Designing a minibinder against mannose-1-phosphate guanylyltransferase

The starting design is a 68-residue minibinder: SRKEAFLEDFEEAFEIFASRLEAAEEELDNDDDKDDEDREENREDYEEFLEFFAAFLETSAEEYEELA

Its target is mannose-1-phosphate guanylyltransferase, represented by this sequence: MQHAVIMAGGSGTRLWPLSRSARPKQLLDVVADGDAGAHSLLAEAFTRLQAVLPAERIWVCTAARYAAAVRAALPELRPDRLVLEPVARDTANAVGLAAALVADVDPDAELAVVSADHVIRPVERFAAALRTAYDVLAVRPTALVTLGVTPTSPATGFGYVQKGAPTEVAGAAEAASFREKPDRATAEAYLASGEYLWNSGMFVWRAATVLTALAEHLPESAAGLDRIVAAPAGPARDAVLAEVFPTLPKISVDYAVLEPAAAEPGRVVVVDLDVDWLDVGSWPALAHTLTTDPAGNATRGLTVLLDSSGNVVLSDDPEHLVALVGVRDSVVVHTADVTMVCPVTDAERVKQLLAAVEERSGPRFS

Predicted structure:
Amino acid sequence: MQHAVIMAGGSGTRLWPLSRSARPKQLLDVVADGDAGAHSLLAEAFTRLQAVLPAERIWVCTAARYAAAVRAALPELRPDRLVLEPVARDTANAVGLAAALVADVDPDAELAVVSADHVIRPVERFAAALRTAYDVLAVRPTALVTLGVTPTSPATGFGYVQKGAPTEVAGAAEAASFREKPDRATAEAYLASGEYLWNSGMFVWRAATVLTALAEHLPESAAGLDRIVAAPAGPARDAVLAEVFPTLPKISVDYAVLEPAAAEPGRVVVVDLDVDWLDVGSWPALAHTLTTDPAGNATRGLTVLLDSSGNVVLSDDPEHLVALVGVRDSVVVHTADVTMVCPVTDAERVKQLLAAVEERSGPRFS
Amino acid sequence: SRKEAFLEDFEEAFEIFASRLEAAEEELDNDDDKDDEDREENREDYEEFLEFFAAFLETSAEEYEELA
């Protein structure tokens, strides 16, 4: 059967001070939806998958501290489809745990691994690409399928996947090469060639393929996961999970599984995902979810801007006015307890700023 | 009975959780020789594990009541 898991364990510290240790970015109500108002990135990811899958085949993997908020955000999520990590052990073990639990319910599961922090439109093109990825697994059962986004700019912040030989499935090609974060000249050449796609970080593969790859490359993790699923669901399994998962090595699924797979000819397949794709990882990226004025200011909350352009201005306090005059290309974020201002070009340094705040003032504002 | 079997499984699980918490607390106490990054990781692990244990207790109570 076709399944999907939404990986929702990230904290999103680069969206501080809107994101906090108790409220990660995927749970912030930052996505505007016409009649319905704002909703979370997680809720949008779940709804998007429902274009292809029934709710009982959609899983969420997250930290236990977020469990109540996830259930509240996703009333259709079955309780036994919420996968809680006892501690953080990076993506190989998180994806491995999800794959093991899915395979325990359905040994023939075809599993999509998606992120909770993307905005993807239109949903119909995502649904078509996801169905194509599942079709690839029908003819190539051991393939690792990635969704490659059609580039719209010479972005240097993303990985690129070069399309190689076509497969038996229309819209799916073997991946010829991968290039992480190329320089601008290279990115411009990639865009002009029409042969490259942005690596979305979303994957589709059989759950059994994931577990086999883990057994080969991470035998300690594979053995631990086997012990976990061998225990009956309920208290016994929770106890084995609590005992075993903290002992597993910290390593990403990209390093442990995807890089070795890329070295095998024809193992990795890329499916074209021709959508508006936004990886919400920084304030300039989040700005694309906000209302934009003619001067290029992206705003939310009670704001007044005079002679100002190219700004990202967000307040979560409806009784607090944020007023700008003569300000350009800046991020201004106001919350109940923090006001943060930085140039748009320094937005990735917000993580460093948070560390300095913690050092000076402790965790009060984290 | 089904409730009795559940309680036996729960008690065994609770002992495993308590043992893991005790080990994690010992790691926090023994981190005087570790650098600041390792100390922060141990604290984060401990805090995450406490939240997982709280979720385990809540889920177990709900499941026990449903066996009635």

Two binder helices form the interface. From helix 1, F6, A13, I16, F17 and R20 lie along target residues between P235 and P246. Helix 2 sets F49, F52 and F56 against that stretch and the target segment from L84 to V87, while its E41, D45 and E48 form salt bridges with target K250, R89 and R65, respectively.

All structures and binding outcomes here are computed, not measured. Each variant makes substitutions in the baseline, the best binder so far, and is compared with it.

Variant 1. R20Y replaces an arginine touching target P246, and F52G removes a ring nestled among target A64, L84, E85, P86, L241 and A242. Predicted affinity falls sharply, and the baseline stays. The binder cannot be placed reliably. Emptying a largely hydrophobic pocket and putting flexible glycine in a helix are both plausible costs, though R20Y may contribute.

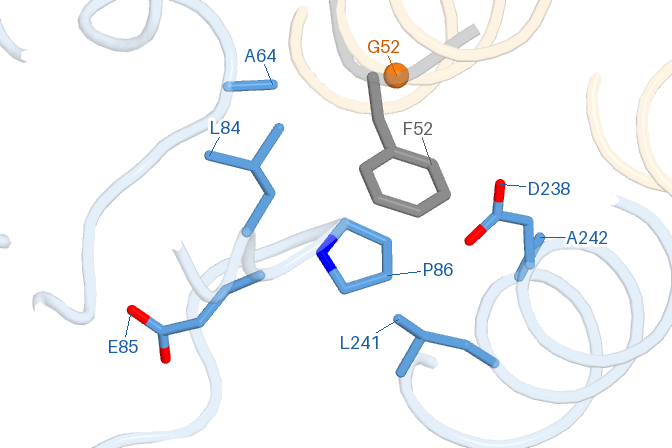
F52G is overlaid on the earlier pose near target L84, P86, L241 and A242, with the old side chain gray, the new residue orange and the target blue. These views use one predicted model apiece and draw its polar contacts as dashes; the description keeps to bonds found in a majority of the models.

Variant 2. E48D shortens the helix 2 acid that pairs with target R65. Predicted affinity rises, and this becomes the baseline. D48 keeps the salt bridge and also rests against target V87, an added contact that may explain the gain.

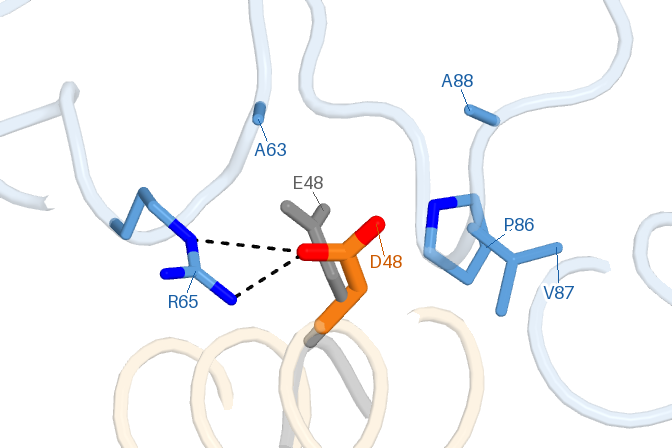
E48D is shown with target R65, P86 and V87.

Variant 3. F49W enlarges a helix 2 residue that touches target A242 and shares a backbone hydrogen bond with target P86. The modelled interaction gets much weaker, so F49 stays. No dependable pose emerges. The indole may be too bulky for a place where the two backbones come so close.

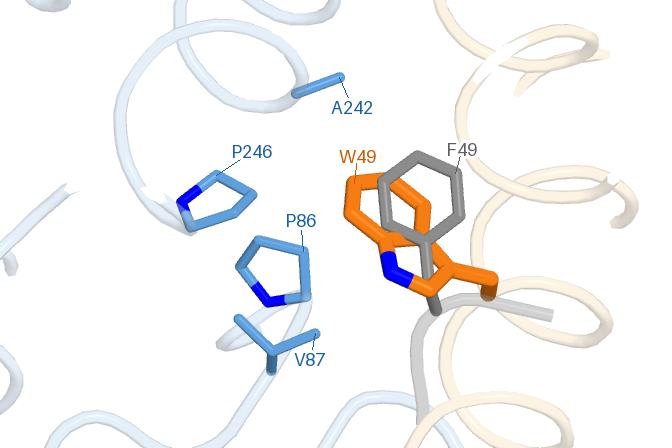
F49W appears beside target P86, V87, A242 and P246.

Variant 4. F17K puts a charge where a helix 1 ring meets target D238 and A242, while S60F enlarges a helix 2 residue that only grazes target P235. The predicted effect is strongly negative, and both are dropped. The bound arrangement is uncertain. Lysine probably covers this surface less well than phenylalanine, but its effect cannot be separated from that of S60F.

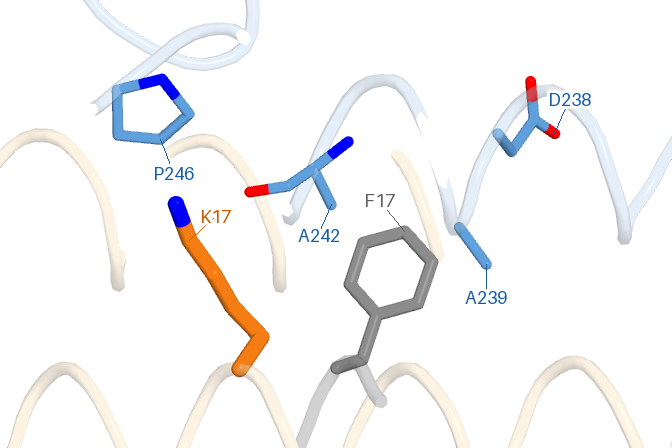
F17K is laid onto the earlier pose beside target D238, A239 and A242.

Variant 5. On helix 2, E41D shortens the partner of target K250, and E51K reverses a charge lying against target A64 and R65. Predicted affinity is lower, and the baseline holds. D41 keeps its salt bridge, while K51 still meets target R65 but loses target A64. Repulsion between lysine and arginine is a reasonable explanation, although the shorter acid could also matter.

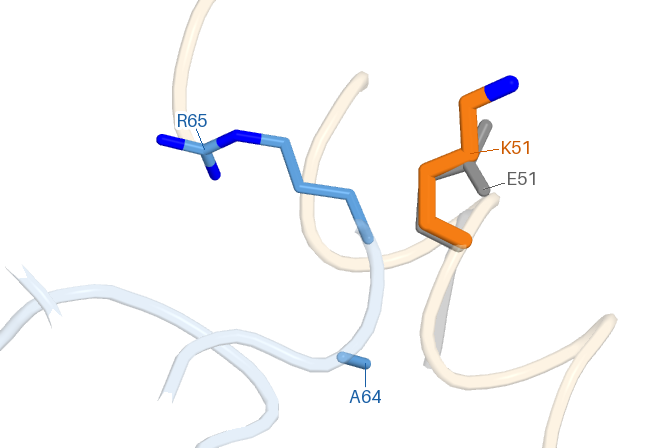
E51K is drawn with target A64 and R65.

Variant 6. F6L changes a helix 1 contact with target P235. D45I replaces the acid that touches target V87 and pairs with target R89. Predicted affinity falls steeply, and neither is kept. The binder has no trustworthy placement. Isoleucine cannot form the salt bridge, and leucine may cover the proline less fully, so either could be responsible.

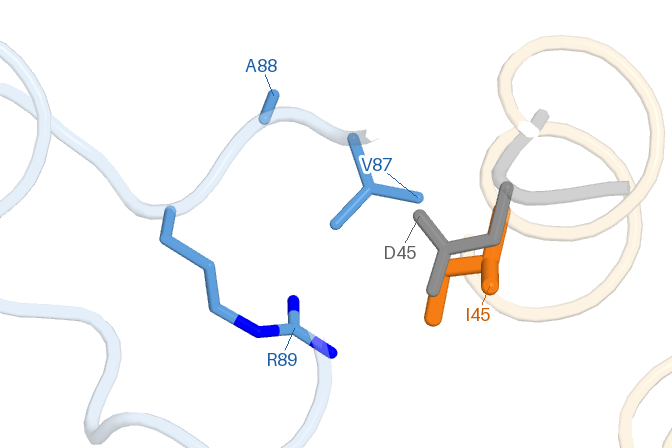
D45I is shown near target V87, A88 and R89.

Variant 7. E47L replaces a helix 2 glutamate that just brushes target R65. Predicted affinity is essentially unchanged, and the baseline keeps E47. L47 makes no consistent target contact, suggesting that this position contributes little to the interface.

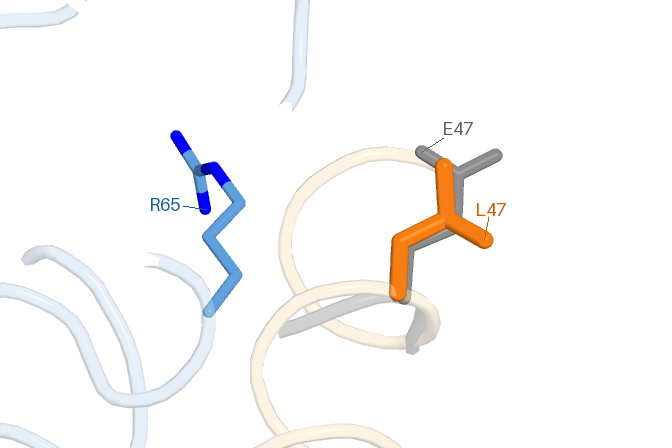
E47L appears with target R65.

Variant 8. F56L alters the helix 2 ring lying against target P235 and D238. The modelled interaction gets far weaker, so F56 remains. The pose becomes uncertain. As this substitution comes alone, hydrophobicity by itself appears insufficient here; the reach or flat face of the ring probably matters.

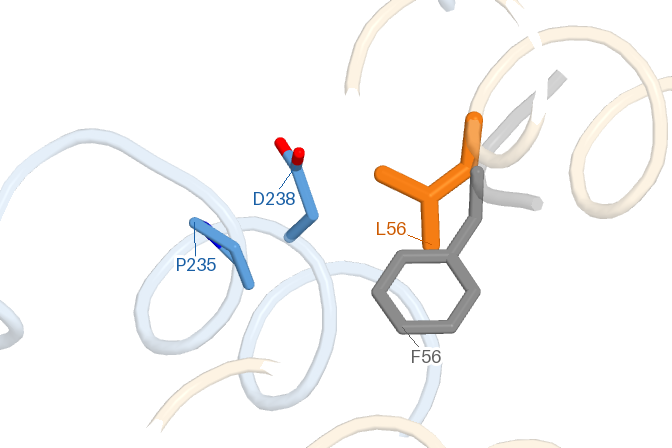
F56L is drawn beside target P235 and D238.

Variant 9. R20E reverses the charge of a residue that touches target E243 in the current baseline, and D45E lengthens the acid contacting target V87 and R89. Predicted affinity is much lower, and both are discarded. With no reliable pose, the reasons are tentative: E20 may repel target E243, and E45 may be too long for the original salt bridge geometry.

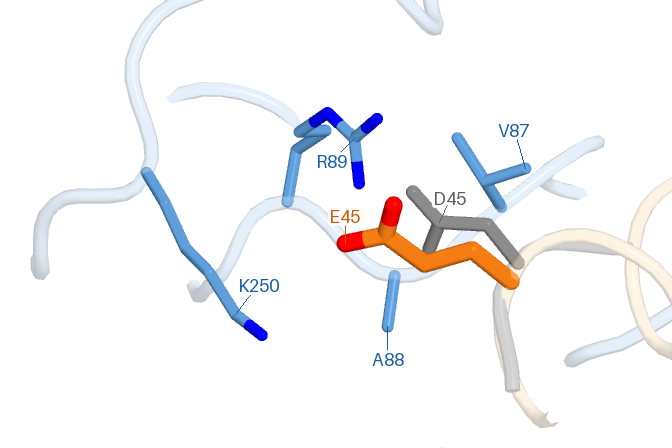
D45E is overlaid on the earlier pose near target V87, R89 and K250.

Variant 10. D45P replaces the same partner of target V87 and R89, while F52Y adds a hydroxyl to the ring among target A64, L84, P86, L241 and A242. The predicted effect is heavily negative, and the baseline stands. No convincing bound arrangement is found. Proline removes the charge and may distort helix 2, and burying a hydroxyl could carry its own penalty.

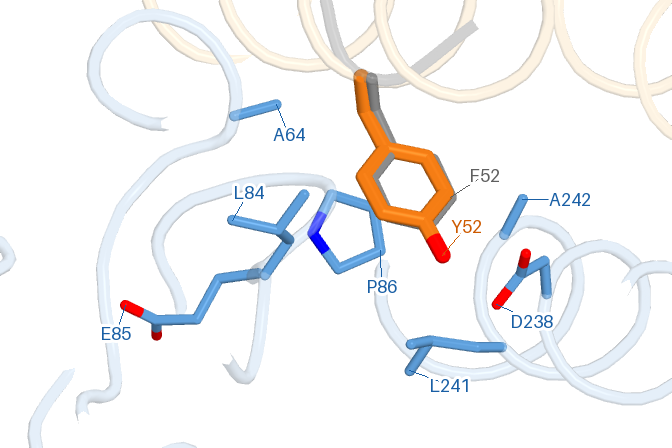
F52Y is shown among target A64, L84, P86, L241 and A242.

Variant 11. D48M exchanges the acid that pairs with target R65 and touches target V87 for a flexible, nonpolar side chain. The modelled interaction gets stronger, and M48 enters the baseline. It lies against target A63, E85, P86, V87 and A88. Binder F49 also gains contact with target V87, and binder E51 now forms a salt bridge with target R65. Broader coverage of the target loops likely helps, while the arginine still has an acidic partner.

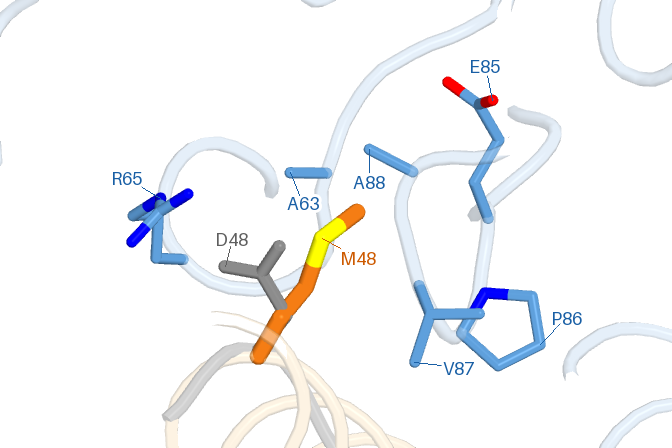
D48M appears with target A63, R65 and E85 through A88.

Variant 12. On helix 1, D9E lengthens an acid in marginal contact with target P235, and R20V shrinks the residue touching target E243 and P246. Predicted affinity is higher, and both are carried forward. E9 meets target P235 and A236 and hydrogen bonds to the latter's backbone. V20 retains contact with target E243, which binder I16 now touches too. The longer reach of glutamate is a plausible source of the gain, but neither substitution is tested alone.

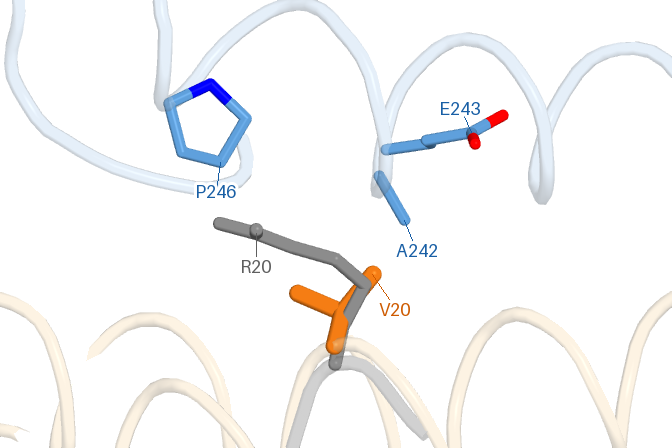
R20V is drawn near target A242, E243 and P246.

Variant 13. I16V trims a helix 1 residue touching target A239 and E243, and S19R changes a nearby one with no persistent target contact. Predicted affinity rises, and both join the baseline. V16 has the same partners as before, and R19 finds no steady one, so the contacts do not explain the improvement.

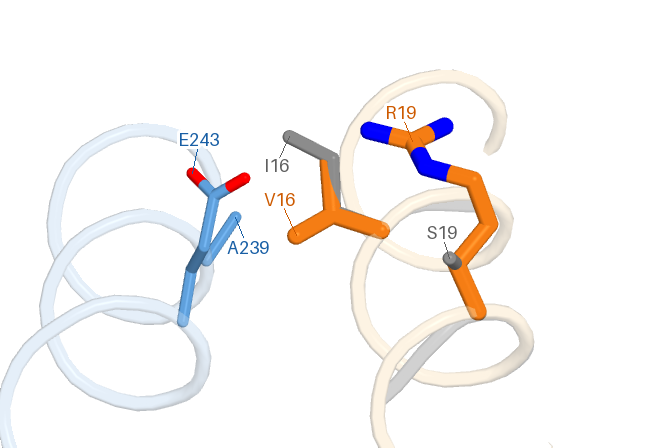
I16V and S19R are shown with target A239 and E243.

Variant 14. F52W enlarges the ring seated among target L84, P86, L241 and A242. Predicted affinity falls a long way, and F52 is retained. W52 adds contacts with target A64 and D238 and a hydrogen bond to the backbone of target L84, and binder F49 gains contacts with target P86 and V87. However, binder V16 and V20 both lose target E243. The larger ring may shift the binder at the expense of helix 1, so extra local contacts need not improve the whole interface.

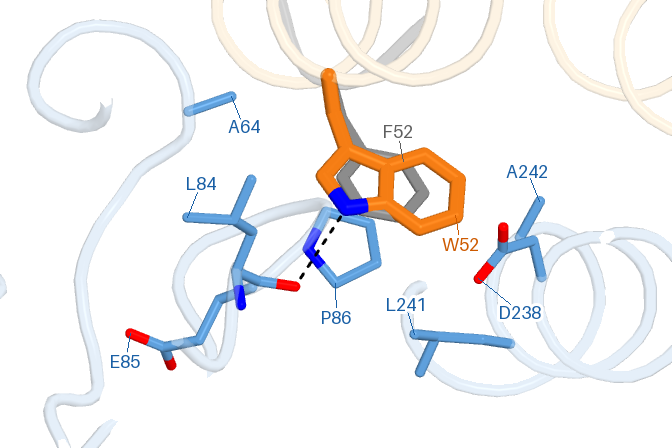
F52W appears among target A64, L84, P86, D238, L241 and A242.

The best design overall is variant 13, which carries D9E, I16V, S19R, R20V and E48M relative to the start. Its predicted affinity is far higher than that of the starting design, and its interface is modelled with confidence. Its sequence is: SRKEAFLEEFEEAFEVFARVLEAAEEELDNDDDKDDEDREENREDYEMFLEFFAAFLETSAEEYEELA

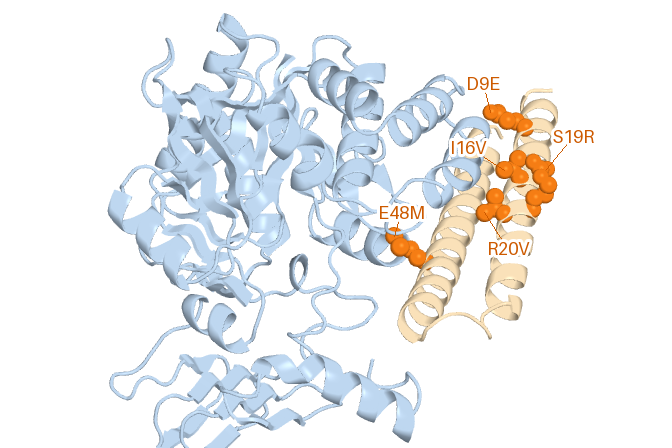
The final complex is shown with the target pale blue, the binder pale orange and the side chains that differ from the start as orange spheres.

For this target, the predictions favor a binder with phenylalanines at the heart of its interface: F49 by target P86 and A242, F52 among target L84, P86, L241 and A242, and F56 over target P235 and D238. F6 and F17 also seem worth keeping, though each is changed only alongside another substitution. At binder position 48, methionine spread across the target loops is preferred to either acid.

Around this core, the favored design pairs its acids E41, D45 and E51 with target K250, R89 and R65. On helix 1, it uses E9 to reach the backbone of target A236, and compact valines at 16 and 20 to meet target E243. These preferences all rest on paired substitutions.

The predictions argue most directly against tryptophan at binder positions 49 or 52 and leucine at 56. Less conclusively, they discourage glycine or tyrosine at 52, lysine at 17, replacing D45, and placing a like charge beside target R65 or E243.